# Design review: a minibinder against a DUF6283 family protein

The target was a DUF6283 family protein from the Rhizobium/Agrobacterium group, possibly a single domain of it.

Target sequence: MAKKVVTVRETKVCSEEYGVTTVETSGAGAHAHRRKPCRECPWRMDVPTGVFPADAFRESAPTAYDGAMKTFGCHMNKTTSVATCAGFLLRHSDNNIGIRLSLTGERIDLDTVDAGGVPVYPSYREMAIANGVPADDPVLRQVRANTDVWDHAARKWVPCDEEGDDGYGRNRRSARISANGA

Its site consisted mainly of exposed strand edges, flanked by loops and part of a helix. The starting 65-residue minibinder paired its first and third strands with those edges and laid its own helix alongside.

Starting design: QINTGVYIMPPEPEDVEFLVLEENGKIVLRFTIEEDDDEKFAAALRLSVFFAKNYPPEEARKFVN

A model of the two together, with the target as the first chain:
């Protein structure tokens, strides 16, 4: 039976009801990711806010900093938390070193990731504010959203700056077609 | 790979075997779990939240082997 090694590197208690873990997983299944936002994913703009405490969003903000090694894991249900959240992949994958390493090893396929027709916050900053983090909170200062998209065919990041678009490059259309045709 | 996750504080410690280790001066918990045992994985992480609440670093160090 294949096994995985789970190392909890850090845990911050956020309230009487919740804590935030930083978990390193190796072995079987260590690079799992979601293809679409889960039913109750906090990245979705169409689900209730305030389910998780604001302090949990403060503690998780470093996943969205430029050059971060940590990723934002799927929080829904009791399913594996090692699965990187689809909303996070959509908004913060180009400046996350952990994700870029997983792409180099072909362990994550961004062409399979899309919003599934649901509205997703533009970045971690907007999600955190919606969940009670003050807009001027210092932890949000370093948050940085994607400025590039992954071009699967070319196997490289390309700028999202095609004319008339929302700032995405021409290869963003190719990536969107691969992820969900949007 | 390194993820963050939010876990419910359990009212009682979960029944999951674990090791307490010291790495780079920090206390870490380590679990070895069957690949497809998602329930034990989640229980291990909830146990980690319980452990952090109930054992400040000096108390947690007593579990190190």
């Amino acid at each position: 039976m294949a096994k995985k090694v789970v190392t909890v590197r850090e845990t911050k208690v956020c309230s009487e009801e919740y804590g935030v873990t930083t978990v390193e997983t190796s072995g079987a299944g260590a690079h799992a990711h979601r293809r679409k936002p889960c039913r109750e994913c906090p990245w979705r703009m169409d689900v209730p806010t305030g389910v998780f405490p604001a302090d949990a969003f403060r503690e998780s903000a470093p996943t969205a900093y430029d050059g971060a090694m940590k990723t934002f894991g799927c929080h829904m249900n009791k399913t594996t938390s090692v699965a990187t959240c689809a909303g996070f992949l959509l908004r913060h994958s180009d400046n996350n070193i952990g994700i870029r390493l997983s792409l180099t090893g072909e362990r994550i396929d961004l062409d399979t990731v899309d919003a599934g027709g649901v509205p997703v916050y533009p970045s971690y900053r907007e999600m955190a504010i919606a969940n009670g983090v003050p807009a001027d909170d210092p932890v949000l200062r370093q948050v940085r959203a994607n400025t590039d998209v992954w071009d699967h065919a070319a196997r490289k990041w390309v700028p999202c700056d095609e004319e008339g678009d929302d700032g995405y490059g021409r290869n963003r259309r190719s990536a969107r077609i691969s992820a969900n045709g949007a | 790979q390194i993820n963050t996750g939010v876990y419910i504080m359990p009212p009682e410690p979960e029944d999951v075997e674990f090791l307490v280790l010291e790495e780079n001066g920090k206390i870490v918990l380590r679990f070895t779990i069957e690949e497809d045992d998602d329930e034990k994985f989640a229980a291990a992480l909830r146990l980690s939240v319980f452990f952090a609440k109930n054992y400040p670093p000096e108390e947690a160090r007593k579990f190190v082997n």

All structures and binding outcomes here were computed from predicted complexes, and none was measured.

## 1. N3L/V28L

Binder Asn3 paired with target Val23 and hydrogen-bonded to target Thr71 and Thr84, while binder Val28 lay against target Thr7 and Arg9. The mutant was predicted to perform far better than the starting design and became the working design.

Leu28 kept the same neighbors, but the first strand slid along the target. Leu3 now paired with target Thr25 and touched target His31, and binder Gly5 took over the pairing with target Val23. This new register probably fitted better, though neither substitution was tested alone.

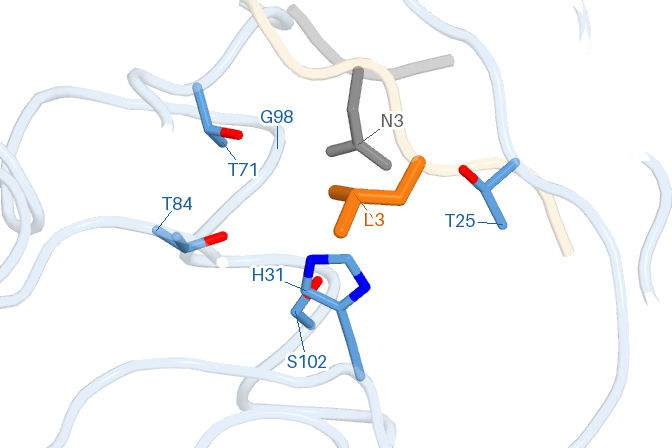
N3L near target Thr25, His31 and Thr71, with the old binder laid onto the new pose (old side chain gray, new orange, target residues blue). Here and below, any dashes link polar atoms that lie close in one sampled model; the description keeps to bonds found in a majority of the models.

## 2. I2M/P11G/F31W

Binder Ile2 touched target Glu24, binder Pro11 met target Glu17, and binder Phe31 lay against target Val6 and Val8. Predicted binding deteriorated sharply.

No reliable pose emerged. Tryptophan may have crowded the valines, or glycine loosened the loop after the first strand.

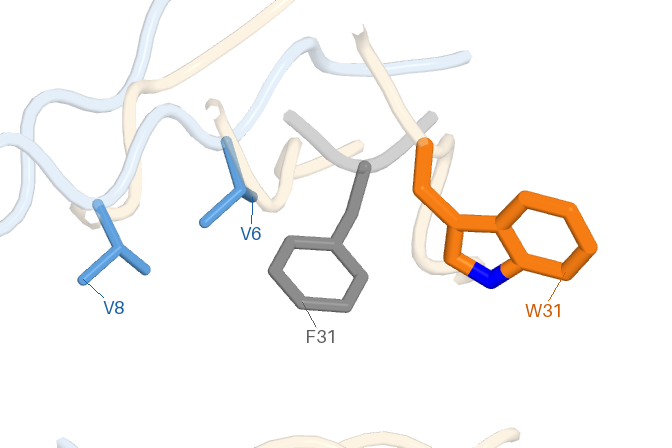
F31W overlaid on the earlier pose beside target Val6 and Val8.

## 3. D36N/R46M/A52P

Binder Asp36 grazed target Met1, binder Arg46 hydrogen-bonded to the backbone of target Lys78, and binder Ala52 rested on target Thr11. When modeled, these substitutions appeared to impair binding severely.

The binder could not be placed confidently. Proline tends to break helices, and methionine cannot replace arginine's hydrogen bond, so either could have contributed.

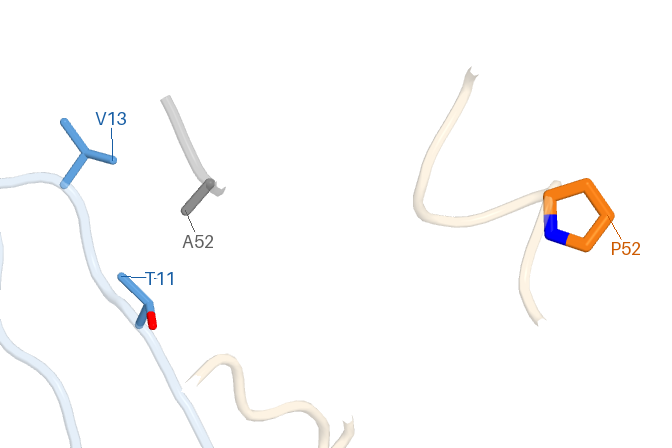
A52P overlaid on the earlier pose near target Thr11 and Val13.

## 4. L3H/E34D/S48A

Binder Leu3 touched target His31, binder Glu34 lay against target Met1 and Lys3, and binder Ser48 met target Val8. This mutant was predicted to outperform the working design and replaced it.

His3 kept the pairing with target Thr25, touched target Ala30, and hydrogen-bonded to target His31 and Thr71. Asp34 formed a salt bridge with target Lys3, and Ala48 offered target Val8 a nonpolar, helix-favoring partner. Binder Gln1 and Ile8 also gained backbone bonds to target Gly27 and Gly73, respectively. Any of the substitutions could have helped.

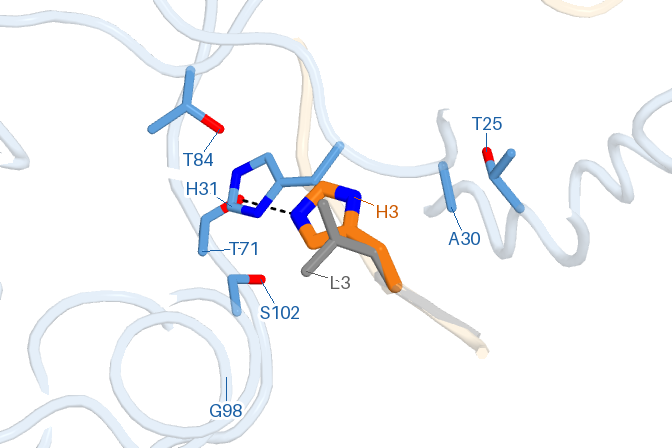
L3H among target Thr25, Ala30, His31 and Thr71.

## 5. L29I/I33D

Binder Leu29 paired with target Val8, while binder Ile33 paired with target Lys4 and packed against target Val6. Computed binding deteriorated.

Both backbone pairings survived, but Asp33 lost the valine contact, and binder Ile8 lost its bond to target Gly73. A new salt bridge from binder Asp36 to target Lys4 apparently did not make up for these losses.

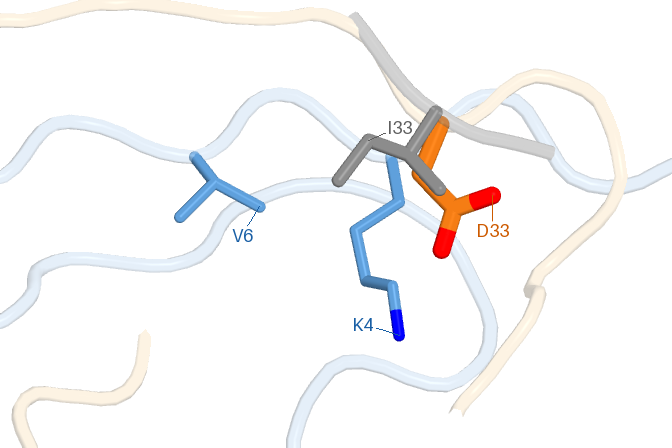
I33D beside target Lys4 and Val6.

## 6. Y7H/E23Q/D34K

Binder Tyr7 paired with target Thr21 and covered target Val23, Gly73, Val82 and Ala83. Binder Glu23 and Asp34 formed salt bridges with target Arg9 and Lys3, respectively. The substitutions appeared to weaken modeled binding greatly.

The pose became uncertain. A smaller ring, the loss of both acids and a lysine facing target Lys3 were all plausible causes.

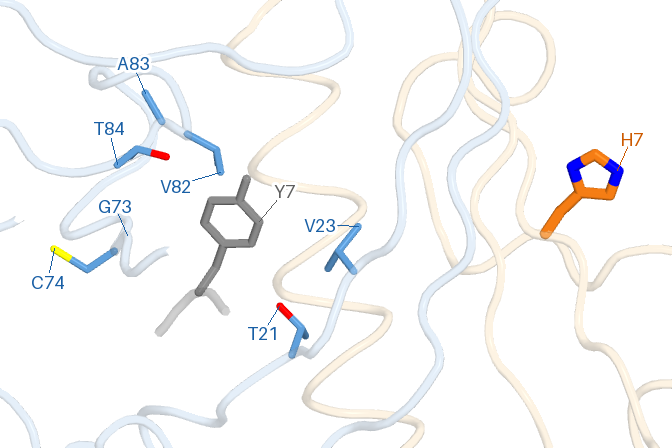
Y7H overlaid on the earlier pose near target Thr21, Val23 and Val82.

## 7. Y7Q/M9L/A48W

Besides Tyr7, this mutant altered binder Met9, which touched target His75 and Val82, and binder Ala48, next to target Val8. It was predicted to perform far worse than the working design.

No dependable complex was found. Glutamine probably covered the nonpolar patch poorly, and tryptophan may not have fitted where alanine had.

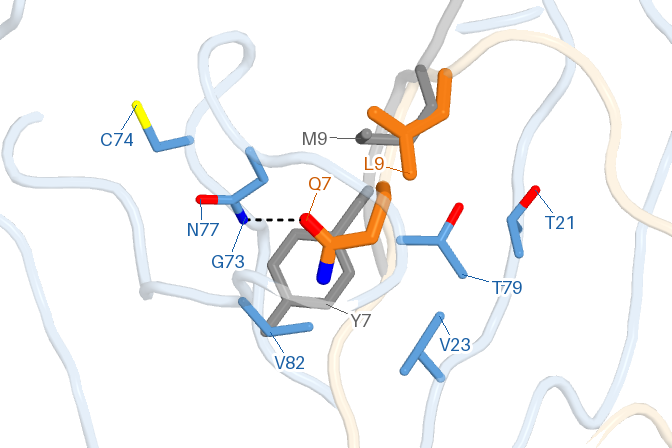
Y7Q/M9L with target Thr21, Val23, Gly73 and Val82.

## 8. H3V/G5L/A52Y

Binder His3 hydrogen-bonded to target His31 and Thr71, binder Gly5 paired with target Val23, and binder Ala52 touched target Thr11. Predicted binding fell steeply.

The binder shifted, leaving Val3 and Tyr52 without stable contacts and Leu5 only brushing target Thr21. Losing histidine's hydrogen bonds or adding bulk to the helix face may have dislodged it.

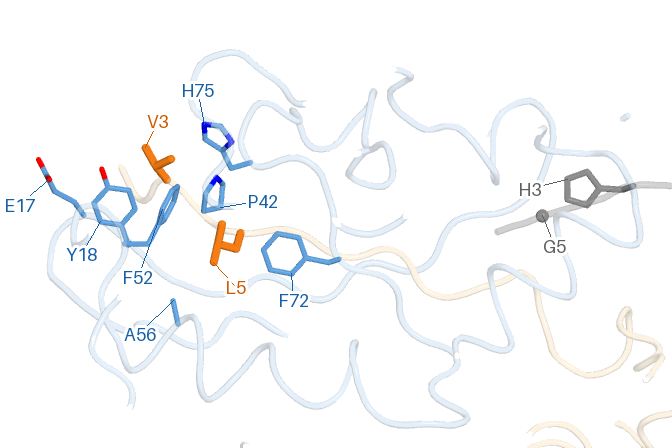
H3V/G5L near target Tyr18, Phe52 and Phe72, with the old binder laid onto the new pose.

## 9. G5E/A42V

Binder Gly5 contributed only its backbone pairing with target Val23, and binder Ala42 skimmed target His75 and Val82. In the model, the substitutions appeared to leave binding about unchanged, and they were not carried forward.

Glu5 kept the pairing and hydrogen-bonded to target Thr71 and Thr84, while Val42 reached target Thr80. Binder Ile8, however, lost its hold on target Phe72 and Gly73, perhaps canceling the gains. Position 5 evidently had room for a polar side chain.

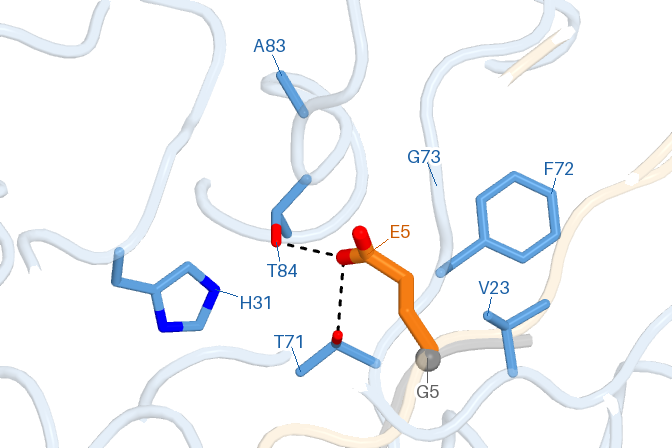
G5E among target Val23, Thr71, Gly73 and Thr84.

## 10. I8E/I33V/A48M

Binder Ile8 nestled among target Tyr18, Phe52, Ala56, Phe72 and Cys74. Binder Ile33 touched target Lys4 and Val6, and binder Ala48 met target Val8. The mutant was computed to fare far worse than the working design.

It had no convincing pose. Burying a charge among aromatic rings was a likely cost, although methionine could also have crowded target Val8.

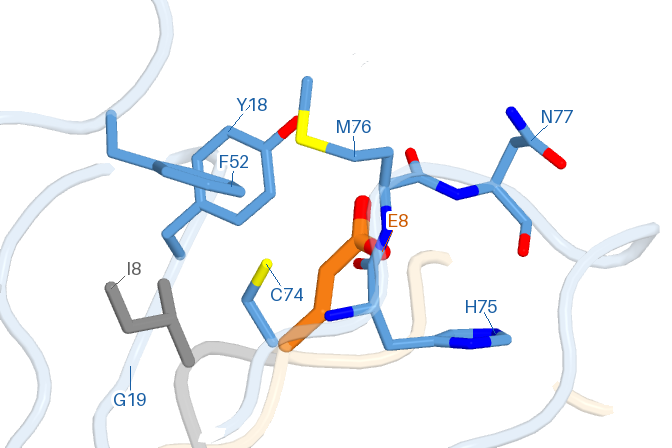
I8E overlaid on the earlier pose near target Tyr18, Phe52 and Cys74.

## 11. Y7N/I33D

Binder Tyr7 covered target Val23 and Val82, and binder Ile33 packed against target Val6. Expected binding deteriorated drastically.

The binder's placement was unresolved. Because I33D had retained a pose in mutant 5, losing the tyrosine probably added to the damage.

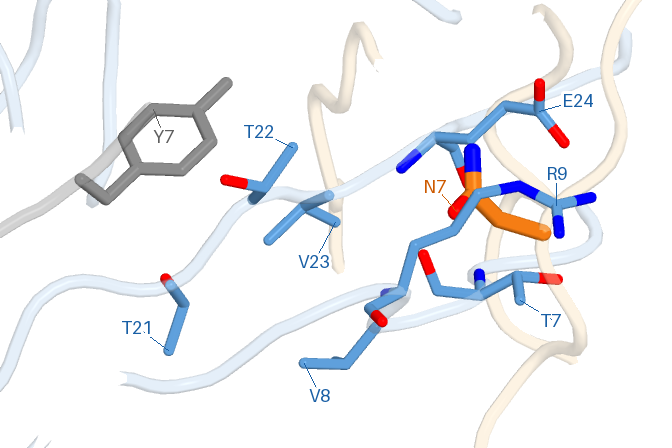
Y7N overlaid on the earlier pose with target Thr21, Thr22 and Val23.

## 12. Q1H/K53Y

Binder Gln1 made a backbone bond to target Gly27, while binder Lys53 held target Glu16 through a salt bridge and a hydrogen bond. This pair appeared to impair predicted binding heavily.

His1 only skimmed the target around Thr25 and His31, and Tyr53 lay on target Val13 instead of Glu16. Binder Ile8 also lost its backbone bonds to target Gly73 and His75, suggesting that the disturbance spread along the interface.

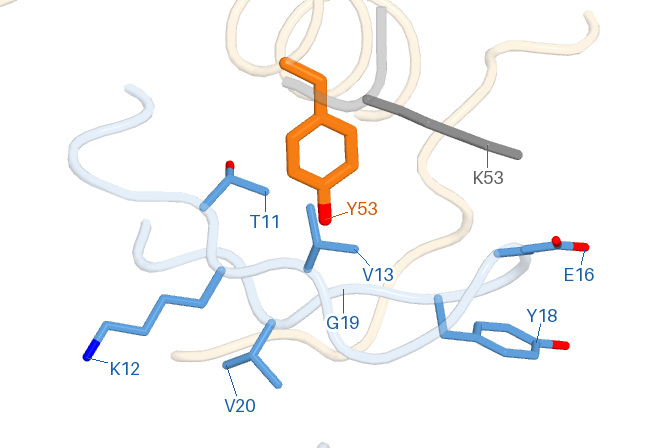
K53Y near target Val13, Glu16 and Tyr18.

## 13. R30T/T32Q/D36W

Binder Arg30 lay on target Val5 and hydrogen-bonded to target Thr7, close to the like charge of target Arg9. Binder Thr32 and Asp36 touched target Lys3 and Met1, respectively. The mutant was predicted to fall far short of the working design.

No trustworthy pose remained. Any relief of charge repulsion was apparently outweighed, perhaps by losing arginine's reach or adding a bulky ring to the loop.

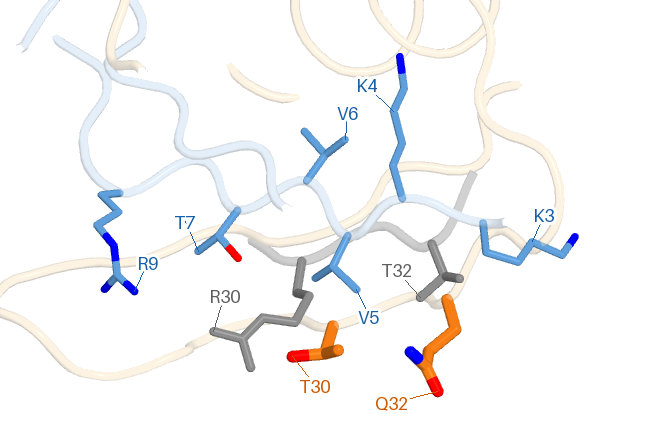
R30T/T32Q overlaid on the earlier pose along target Lys3, Val5, Thr7 and Arg9.

## 14. I8L/E35Q/V49I

Binder Ile8 filled the aromatic pocket, binder Glu35 touched target Ala2 and Ala28, and binder Val49 met target Thr11 and Gly19. Modeled binding worsened greatly.

The complex was poorly defined. The earlier contacts did not explain so large a loss from such conservative substitutions.

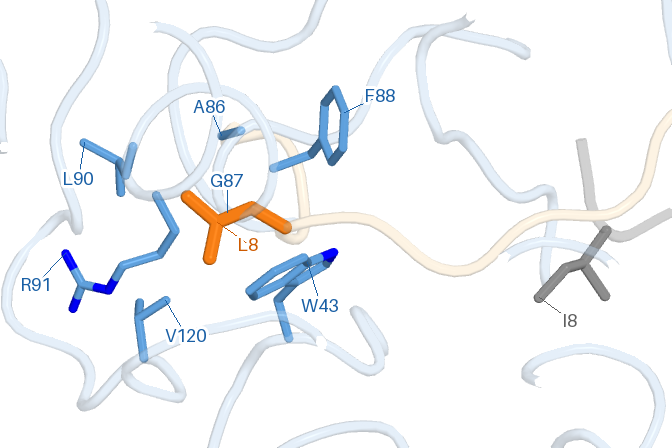
I8L overlaid on the earlier pose, with target Trp43, Phe88 and Leu90 drawn.

## 15. P10H/A52V

Binder Pro10 sat against target Tyr18 and His75, and binder Ala52 against target Thr11. These substitutions appeared to be very damaging to computed binding.

His10 kept target Tyr18 but traded His75 for Asn77, while Val52 still touched target Thr11. Binder Gln1 and Tyr7 lost hydrogen bonds to the target. Losing proline's rigidity, or putting a branched residue in the helix, may have unsettled the first strand.

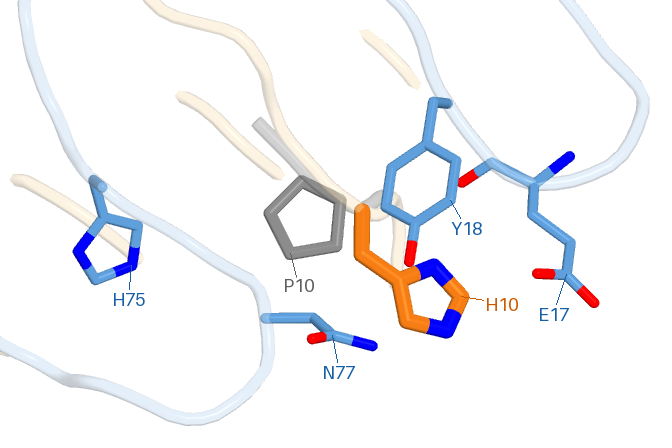
P10H among target Glu17, Tyr18, His75 and Asn77.

## The final design

Mutant 4 was the best overall, differing from the start by N3H/V28L/E34D/S48A. Its interface was confidently modeled, and its predicted binding was far better than the starting design's.

Final design: QIHTGVYIMPPEPEDVEFLVLEENGKILLRFTIDEDDDEKFAAALRLAVFFAKNYPPEEARKFVN

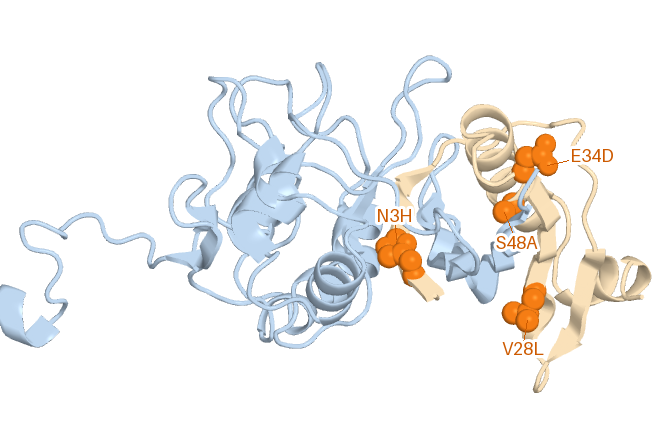
The final complex, with the target pale blue, the binder pale orange and side chains that differ from the start as orange spheres.

## What the predictions favored

The predictions favored a first strand running between target residues 19–25 and 71–75, with binder position 3 opposite target Thr25, and a third strand paired along target residues 2–8. Every mutant combined substitutions, so individual preferences remained inferences.

On the binder, the best model had hydrogen-bonding histidine at 3, tyrosine at 7 over a nonpolar patch, isoleucine at 8 in the aromatic pocket, and proline at 10. Hydrophobic Phe31 and Ile33 covered target Val6. Acids at binder positions 23 and 34 met target Arg9 and Lys3, and binder Lys53 met target Glu16.

The predictions argued against smaller polar residues at binder position 7, a charge at 8 or 33, removal of those salt bridges, and anything larger than alanine at 48 or 52.